Student: Which surface of the target does this nanobody cover?

Tutor: The target is a fumarate lyase N-terminal domain-containing protein from Neisseriales, and the nanobody covers a patch of strands with neighboring helices and loops. All structures and binding effects here are computed predictions, not measurements.

Student: The target sequence is: MSLENTATAPGLVTLFSQVTDDGSIALSSIRERANLELSSFAELASQQLKQLDISMPPAISLISTPACQLDLENNHPHAEEIRAWLQGNDNITRKFKEVEVLYEIVRAAESIGETFPESSTFHIGLTSAGPIAYFEDSHRA

The starting nanobody is: QLQLVESGGGLVQAGGSMRLSCAASRNAKSSNEGWHRQAPGKQRELVAFIHAADWSYADSVKGRFTISRDNTKNTVYLQMNSLKVEDTAVYYCAAINEGTRDMYWGQGTQVTVSS

Co-folded model of the target and the binder:
């Protein structure tokens, strides 16, 4: 297994904005891609919600459930409409998961010598000033 | 590294008011801060968050709690009005690490509401 395999994979280079001299992919490129995908998700979601006359504020906080579906975390005047929108929207769910996976990679690379917590939930909040994203870890009682 | 310091907790009678403060140790112009709480025997839950001009509240506190931010002091506040015994918990200030998207947590401040 040689470094030449990583250096001769042009399709992988197009997925990331930066490749190191030895053909590996810099963590900064993965972080940049995660940030771009988060913005892309938020633009798509906000556009679809605007078509339903749903605006921010208040913020719309989305979480993944154990069944790999999305749900609304927070109180919202349009909560039932948002949940209905999520239920029938496989494309939004897929894009959410893509963002989560990218940030999982960043998180793992930056957590030197640590294991992942027993469980964590990924959150994306849609706001009028742009999206926010974070992991919330569960802890044993 | 970013440090969050909570203050303002304590004992209060039901129906009373209390304000919690969360000071950040460095410039926090990114405004991804929030308050969480953990009552005895319960999971930690989001109470409120603030991001730029947007905010969100848990159902259980809507209309009674207000989150706000003073950028000149790098401080986030949680104004708690009409307190109930059910609001008794350790309250944690939290902020988002923009790189890893992990949360930074303060050490927590106890709020006890007596009937």
């Amino acid at each position: 297994m040689s470094l030449e395999n990583t250096a001769t994979a042009p399709g992988l280079v197009t997925l990331f904005s930066q490749v190191t001299d030895d053909g590996s992919i810099a963590l900064s490129s993965i972080r940049e891609r995660a940030n771009l995908e988060l913005s892309s998700f938020a633009e798509l979601a906000s556009q679809q919600l605007k078509q339903l006359d749903i605006s921010m504020p208040p913020a719309i906080s989305l979480i993944s459930t154990p069944a790999c579906q999305l749900d609304l975390e927070n109180n919202h005047p349009h909560a039932e409409e948002i949940r209905a929108w999520l239920q029938g929207n496989d494309n939004i769910t897929r894009k959410f998961k893509e963002v989560e996976v990218l940030y999982e990679i960043v998180r793992a690379a930056e957590s030197i010598g640590e294991t992942f917590p027993e469980s964590s939930t990924f959150h994306i909040g849609l706001t009028s000033a742009g999206p926010i994203a974070y992991f919330e870890d569960s802890h044993r009682a | 590294q970013l440090q969050l310091v909570e203050s303002g907790g304590g004992l209060v009678q039901a129906g009373g008011s209390m304000r919690l403060s969360c000071a950040a140790s460095r410039n926090a112009k990114s405004s991804n801060e929030g308050w969480h709480r953990q009552a005895p025997g319960k999971q930690r839950e989001l109470v409120a968050f603030i991001h730029a001009a947007d905010w969100s509240y848990a159902d259980s506190v809507k209309g009674r709690f207000t989150i706000s931010r003073d950028n000149t002091k790098n401080t986030v506040y949680l104004q708690m009005n009409s307190l109930k015994v059910e609001d008794t918990a350790v309250y944690y200030c939290a902020a988002i690490n923009e790189g890893t998207r992990d949360m930074y947590w303060g050490q927590g401040t106890q709020v006890t509401v007596s009937s």

Numbering runs sequentially along each chain, without an antibody scheme. What does the binder swap D102->V do?

Tutor: D102, in CDR3, forms a salt bridge with target R107 but lies near the like-charged target D137. Predicted affinity falls, so the start remains the baseline. Valine cannot be placed reliably; losing the bridge may outweigh relieving the repulsion in this setting.

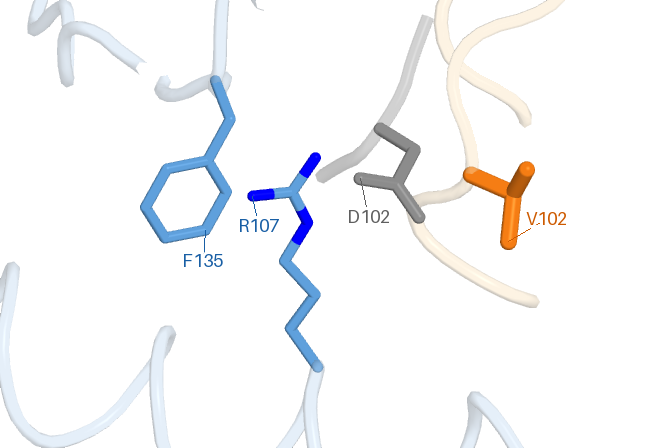
D102->V is shown by target R107 and F135, with the old side chain gray, the new one orange and target residues blue. Only one of the repeated predictions is pictured each time, with dashes for its possible hydrogen bonds; the text counts only contacts that most of the models share.

Student: What about H51->W in CDR2?

Tutor: H51 rests against target T127 and I132. The predicted effect is negative. The new contacts are uncertain, but tryptophan may be too bulky here.

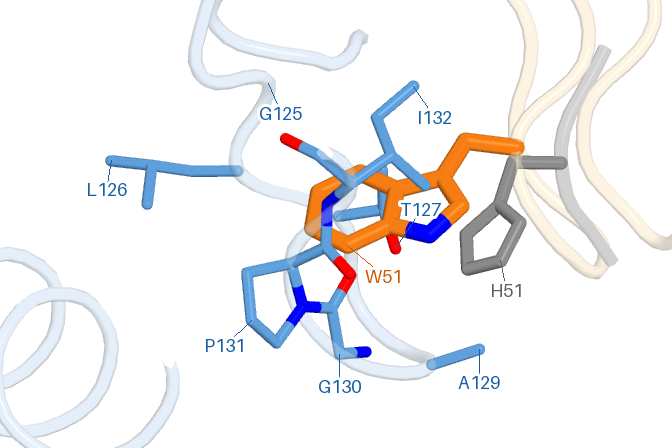
H51->W is shown with target T127, P131 and I132.

Student: And R101->F in CDR3?

Tutor: R101 contacts target Y103, A133, Y134 and F135, with hydrogen bonds to the backbones of A133 and F135. The swap is predicted to destabilize the complex. No dependable pose emerges, though a phenyl ring presumably cannot replace arginine's reach and polar tip.

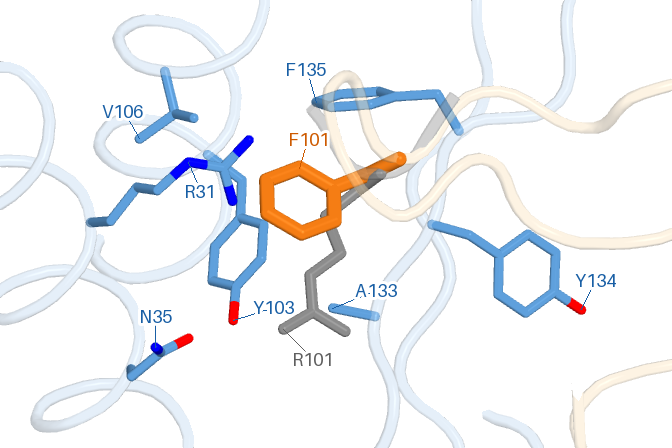
R101->F appears among target Y103, A133, Y134 and F135.

Student: How does W55->L + Y57->Q fare?

Tutor: In CDR2, W55 shares a backbone hydrogen bond with target A59, while Y57 grazes target N75. Predicted affinity falls. The geometry is unresolved and neither swap can be blamed alone, though losing aromatic surface may matter.

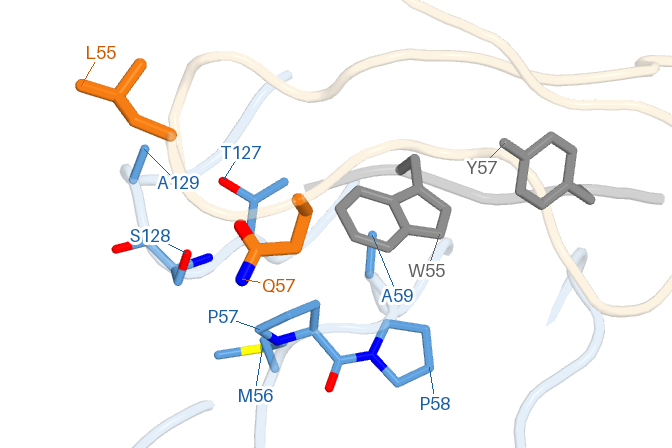
W55->L + Y57->Q is drawn with target P57, A59 and T127.

Student: What happens with T100->S in CDR3?

Tutor: T100 leans on E110 in a target helix. The predicted effect is negative. Serine's contacts are unclear, but it lacks a methyl group that may help packing or loop shape.

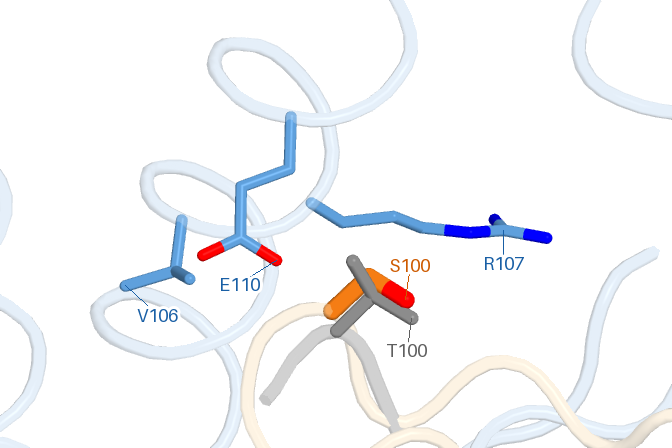
T100->S is shown beside target V106, R107 and E110.

Student: And H51->V?

Tutor: This replaces the histidine lying against target T127 and I132, and predicted affinity falls. There is no trustworthy pose, but with both larger and smaller replacements losing, histidine's shape or polarity may suit the site.

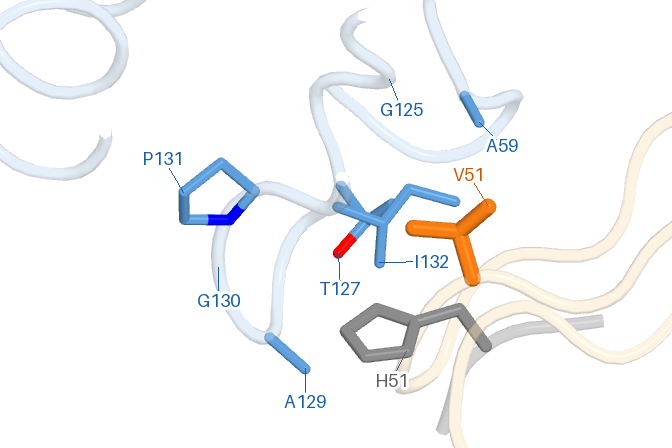
H51->V appears with target A59, T127 and I132.

Student: What does D54->S + R101->L do?

Tutor: D54, in CDR2, touches target P57 and T127 and hydrogen bonds to target S128; R101 holds the target strand around F135. The pair is predicted to destabilize the complex. Polar contacts may be lost at both sites, but the arrangement is uncertain and the swaps' effects cannot be separated.

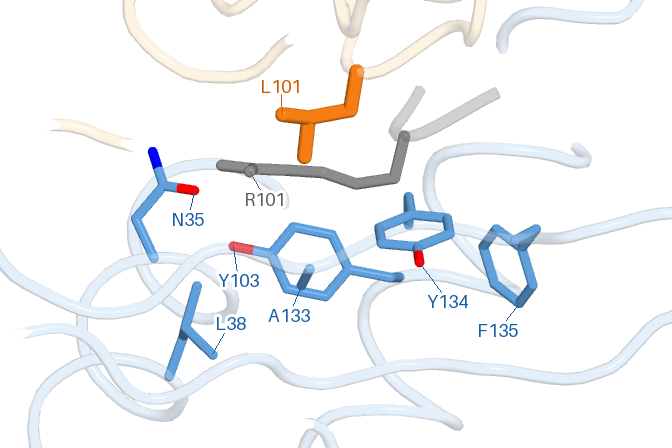
R101->L is drawn among target Y103, A133, Y134 and F135.

Student: How about F49->K in CDR2?

Tutor: F49 sits against target A59 and I132. Here the predicted effect is negative. Lysine's placement is unknown, though a long, charged chain may fit poorly beside these nonpolar residues.

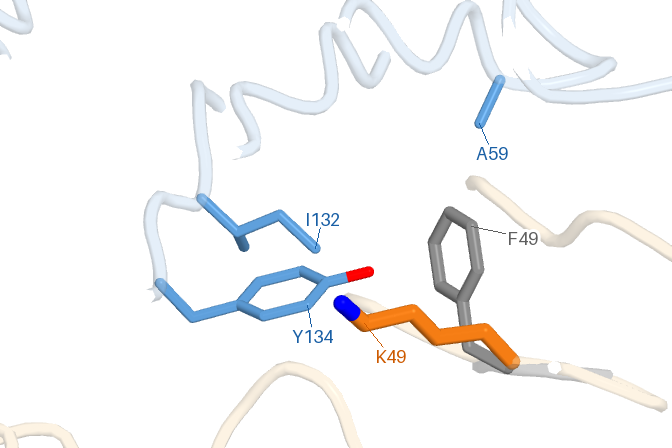
F49->K is shown near target A59, I132 and Y134.

Student: And F49->D?

Tutor: The same ring leaves target A59 and I132. Predicted affinity rises, and this design becomes the baseline. The binder shifts, and D49 only brushes target I132. That contact does not explain the gain; perhaps a short side chain lets the binder settle differently.

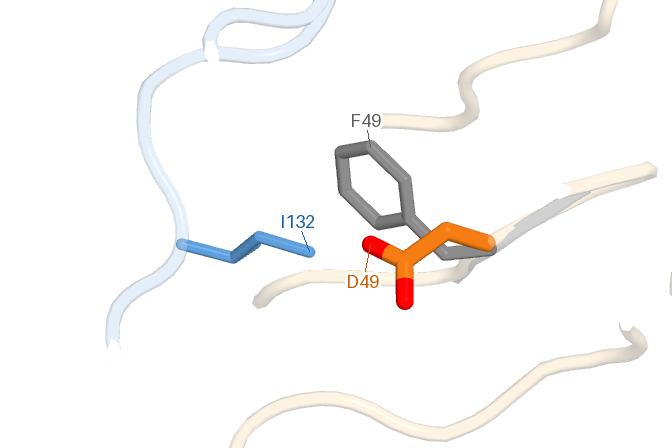
F49->D appears beside target I132.

Student: What does G99->K do on that baseline?

Tutor: G99, in CDR3, makes only glancing contact with target V106 and E110. Predicted affinity falls sharply. No reliable pose shows why, but this version of the loop may need glycine's flexibility or small size.

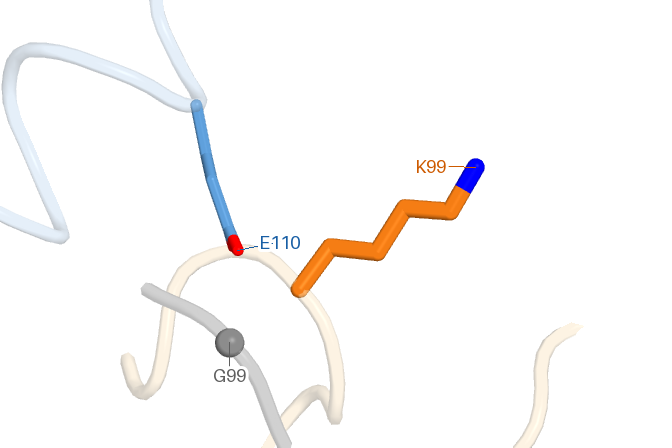
G99->K is drawn next to target E110.

Student: What about R101->I?

Tutor: R101 lies against target Y103 and F135 and still bonds to the target strand's backbone. The predicted effect is strongly negative. Isoleucine's contacts are unresolved, but like phenylalanine and leucine it offers no side-chain hydrogen bond, a plausible shared weakness.

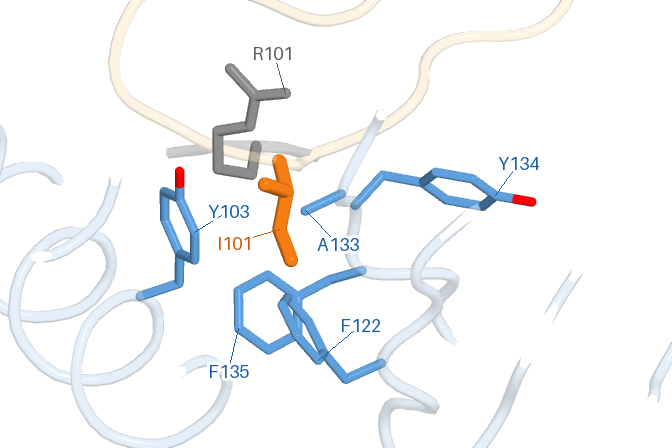
R101->I is shown among target Y103, A133 and F135.

Student: And D49->E?

Tutor: D49 just skims target I132. The swap is predicted to destabilize the complex greatly, leaving no clear pose. Glutamate keeps the charge and adds a methylene, which suggests that aspartate's advantage depends on its shortness.

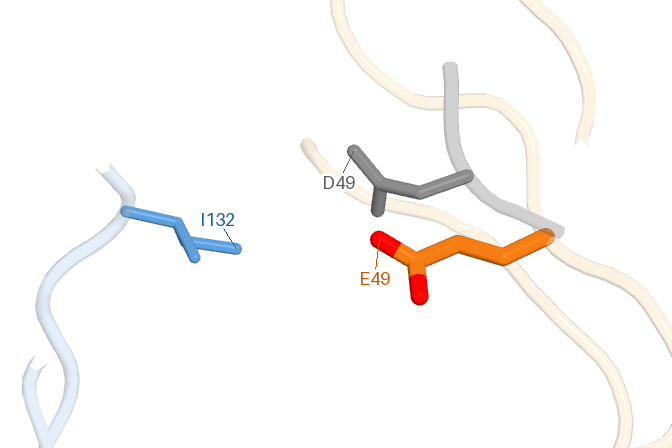
D49->E appears next to target I132.

Student: How does D102->E fare?

Tutor: D102 still pairs with target R107, close to target D137. Predicted affinity falls steeply. The new geometry is uncertain, but a longer acid might misalign the salt bridge while keeping the repulsion.

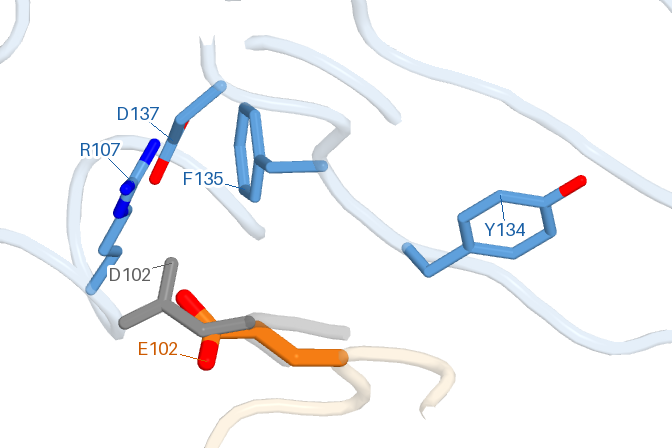
D102->E is drawn with target R107, F135 and D137.

Student: What happens with G99->K + D102->V?

Tutor: G99 lightly touches target V106 and E110, and D102 bridges to target R107 near target D137. The predicted effect is positive, so both swaps join the baseline. In a shifted pose, K99 lies against target E110 and makes a backbone hydrogen bond to target R31, while V102 nestles against target R107 and F135. Adding a positive charge and removing a negative one may suit this patch's acids.

Each swap loses alone, which suggests cooperation. However, the lone D102->V design still has F49, so valine's separate effect alongside D49 is unknown.

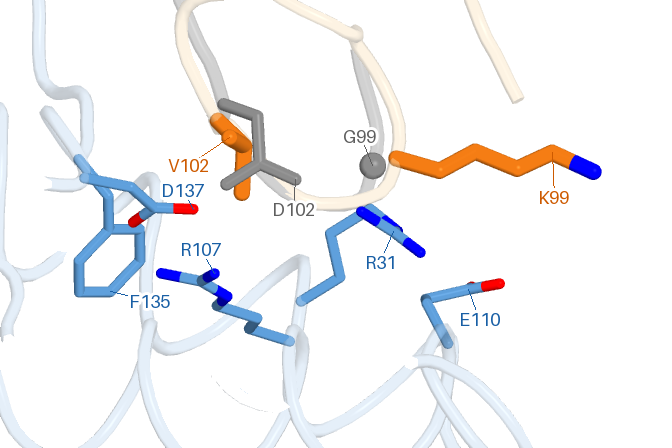
G99->K + D102->V is shown with target R31, R107, E110, F135 and D137.

Student: And D54->R?

Tutor: D54 meets target P57 and T127 and hydrogen bonds to target S128, including its backbone. Predicted affinity falls. The binder moves and R54 rests on target A129 instead. Binder W55 also loses its packing with target A59, as does binder V102 with target F135. The short acid probably helps position the whole interface.

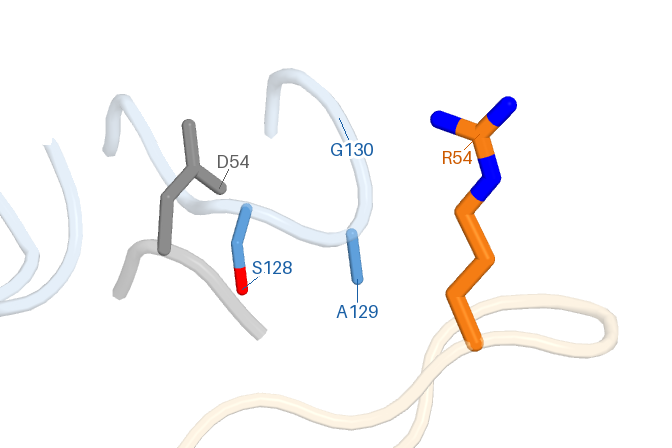
D54->R appears by target S128, A129 and G130.

Student: What does Y57->D do?

Tutor: Y57 has no consistent contact with the target in this baseline. The swap is predicted to stabilize the complex and is carried forward. D57 hydrogen bonds to N74 in a target loop, so the gain likely comes from giving an idle position a polar partner. The earlier glutamine comes paired with another swap, so it offers no clean comparison.

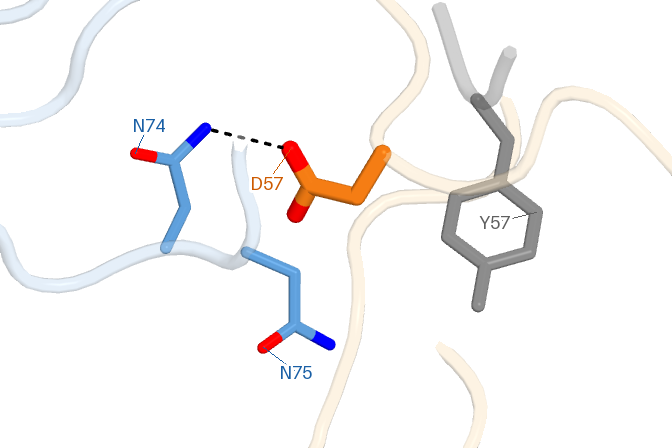
Y57->D is drawn beside target N74 and N75.

Student: How about M103->W in CDR3?

Tutor: M103 presses against target Y134 and pairs backbone to backbone with target F135. The predicted effect is strongly negative. Tryptophan cannot be positioned with confidence; its rigid bulk may disrupt a pairing that flexible methionine allows.

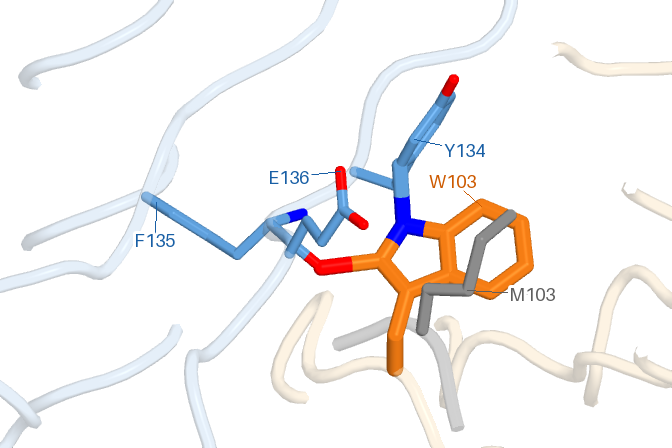
M103->W is shown with target Y134, F135 and E136.

Student: Which design is best overall?

Tutor: The one carrying F49->D + Y57->D + G99->K + D102->V. Its predicted affinity is far above the start's, with moderate confidence in the modelled interface.

Its sequence is: QLQLVESGGGLVQAGGSMRLSCAASRNAKSSNEGWHRQAPGKQRELVADIHAADWSDADSVKGRFTISRDNTKNTVYLQMNSLKVEDTAVYYCAAINEKTRVMYWGQGTQVTVSS

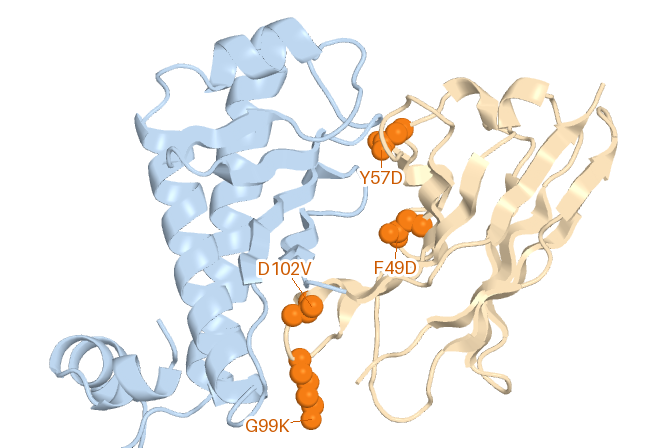
The whole final complex shows the target in pale blue, the binder in pale orange and the side chains that differ from the start as orange spheres.

Student: What does this target want from a binder?

Tutor: The predictions favor a CDR3 that lies along the target strand, with binder R101 and M103 both bonding to the backbone of target F135. Position 101 suits arginine, which also reaches target Y103 and A133. Position 103 suits methionine, which joins binder I96 against target Y134. Facing the target helix, lysine at 99 and valine at 102 are favored together, meeting target E110 and R107.

In CDR2, the predictions favor short acids: D54 for target S128, D57 for target N74, and D49, whose benefit has no clear contact behind it. Binder W55 covers target A59, T127 and I132. Elsewhere, binder N32 touches target I132 and binder W105 hydrogen bonds to target E136, though no swap tests either.

The predictions also favor keeping binder H51 and T100, and avoiding hydrophobic replacements at 101, long charged chains at 49 or 54, glutamate at 102 and tryptophan at 103. Positions 99 and 102 are best judged together, since a swap's predicted effect can reverse when a neighbor changes.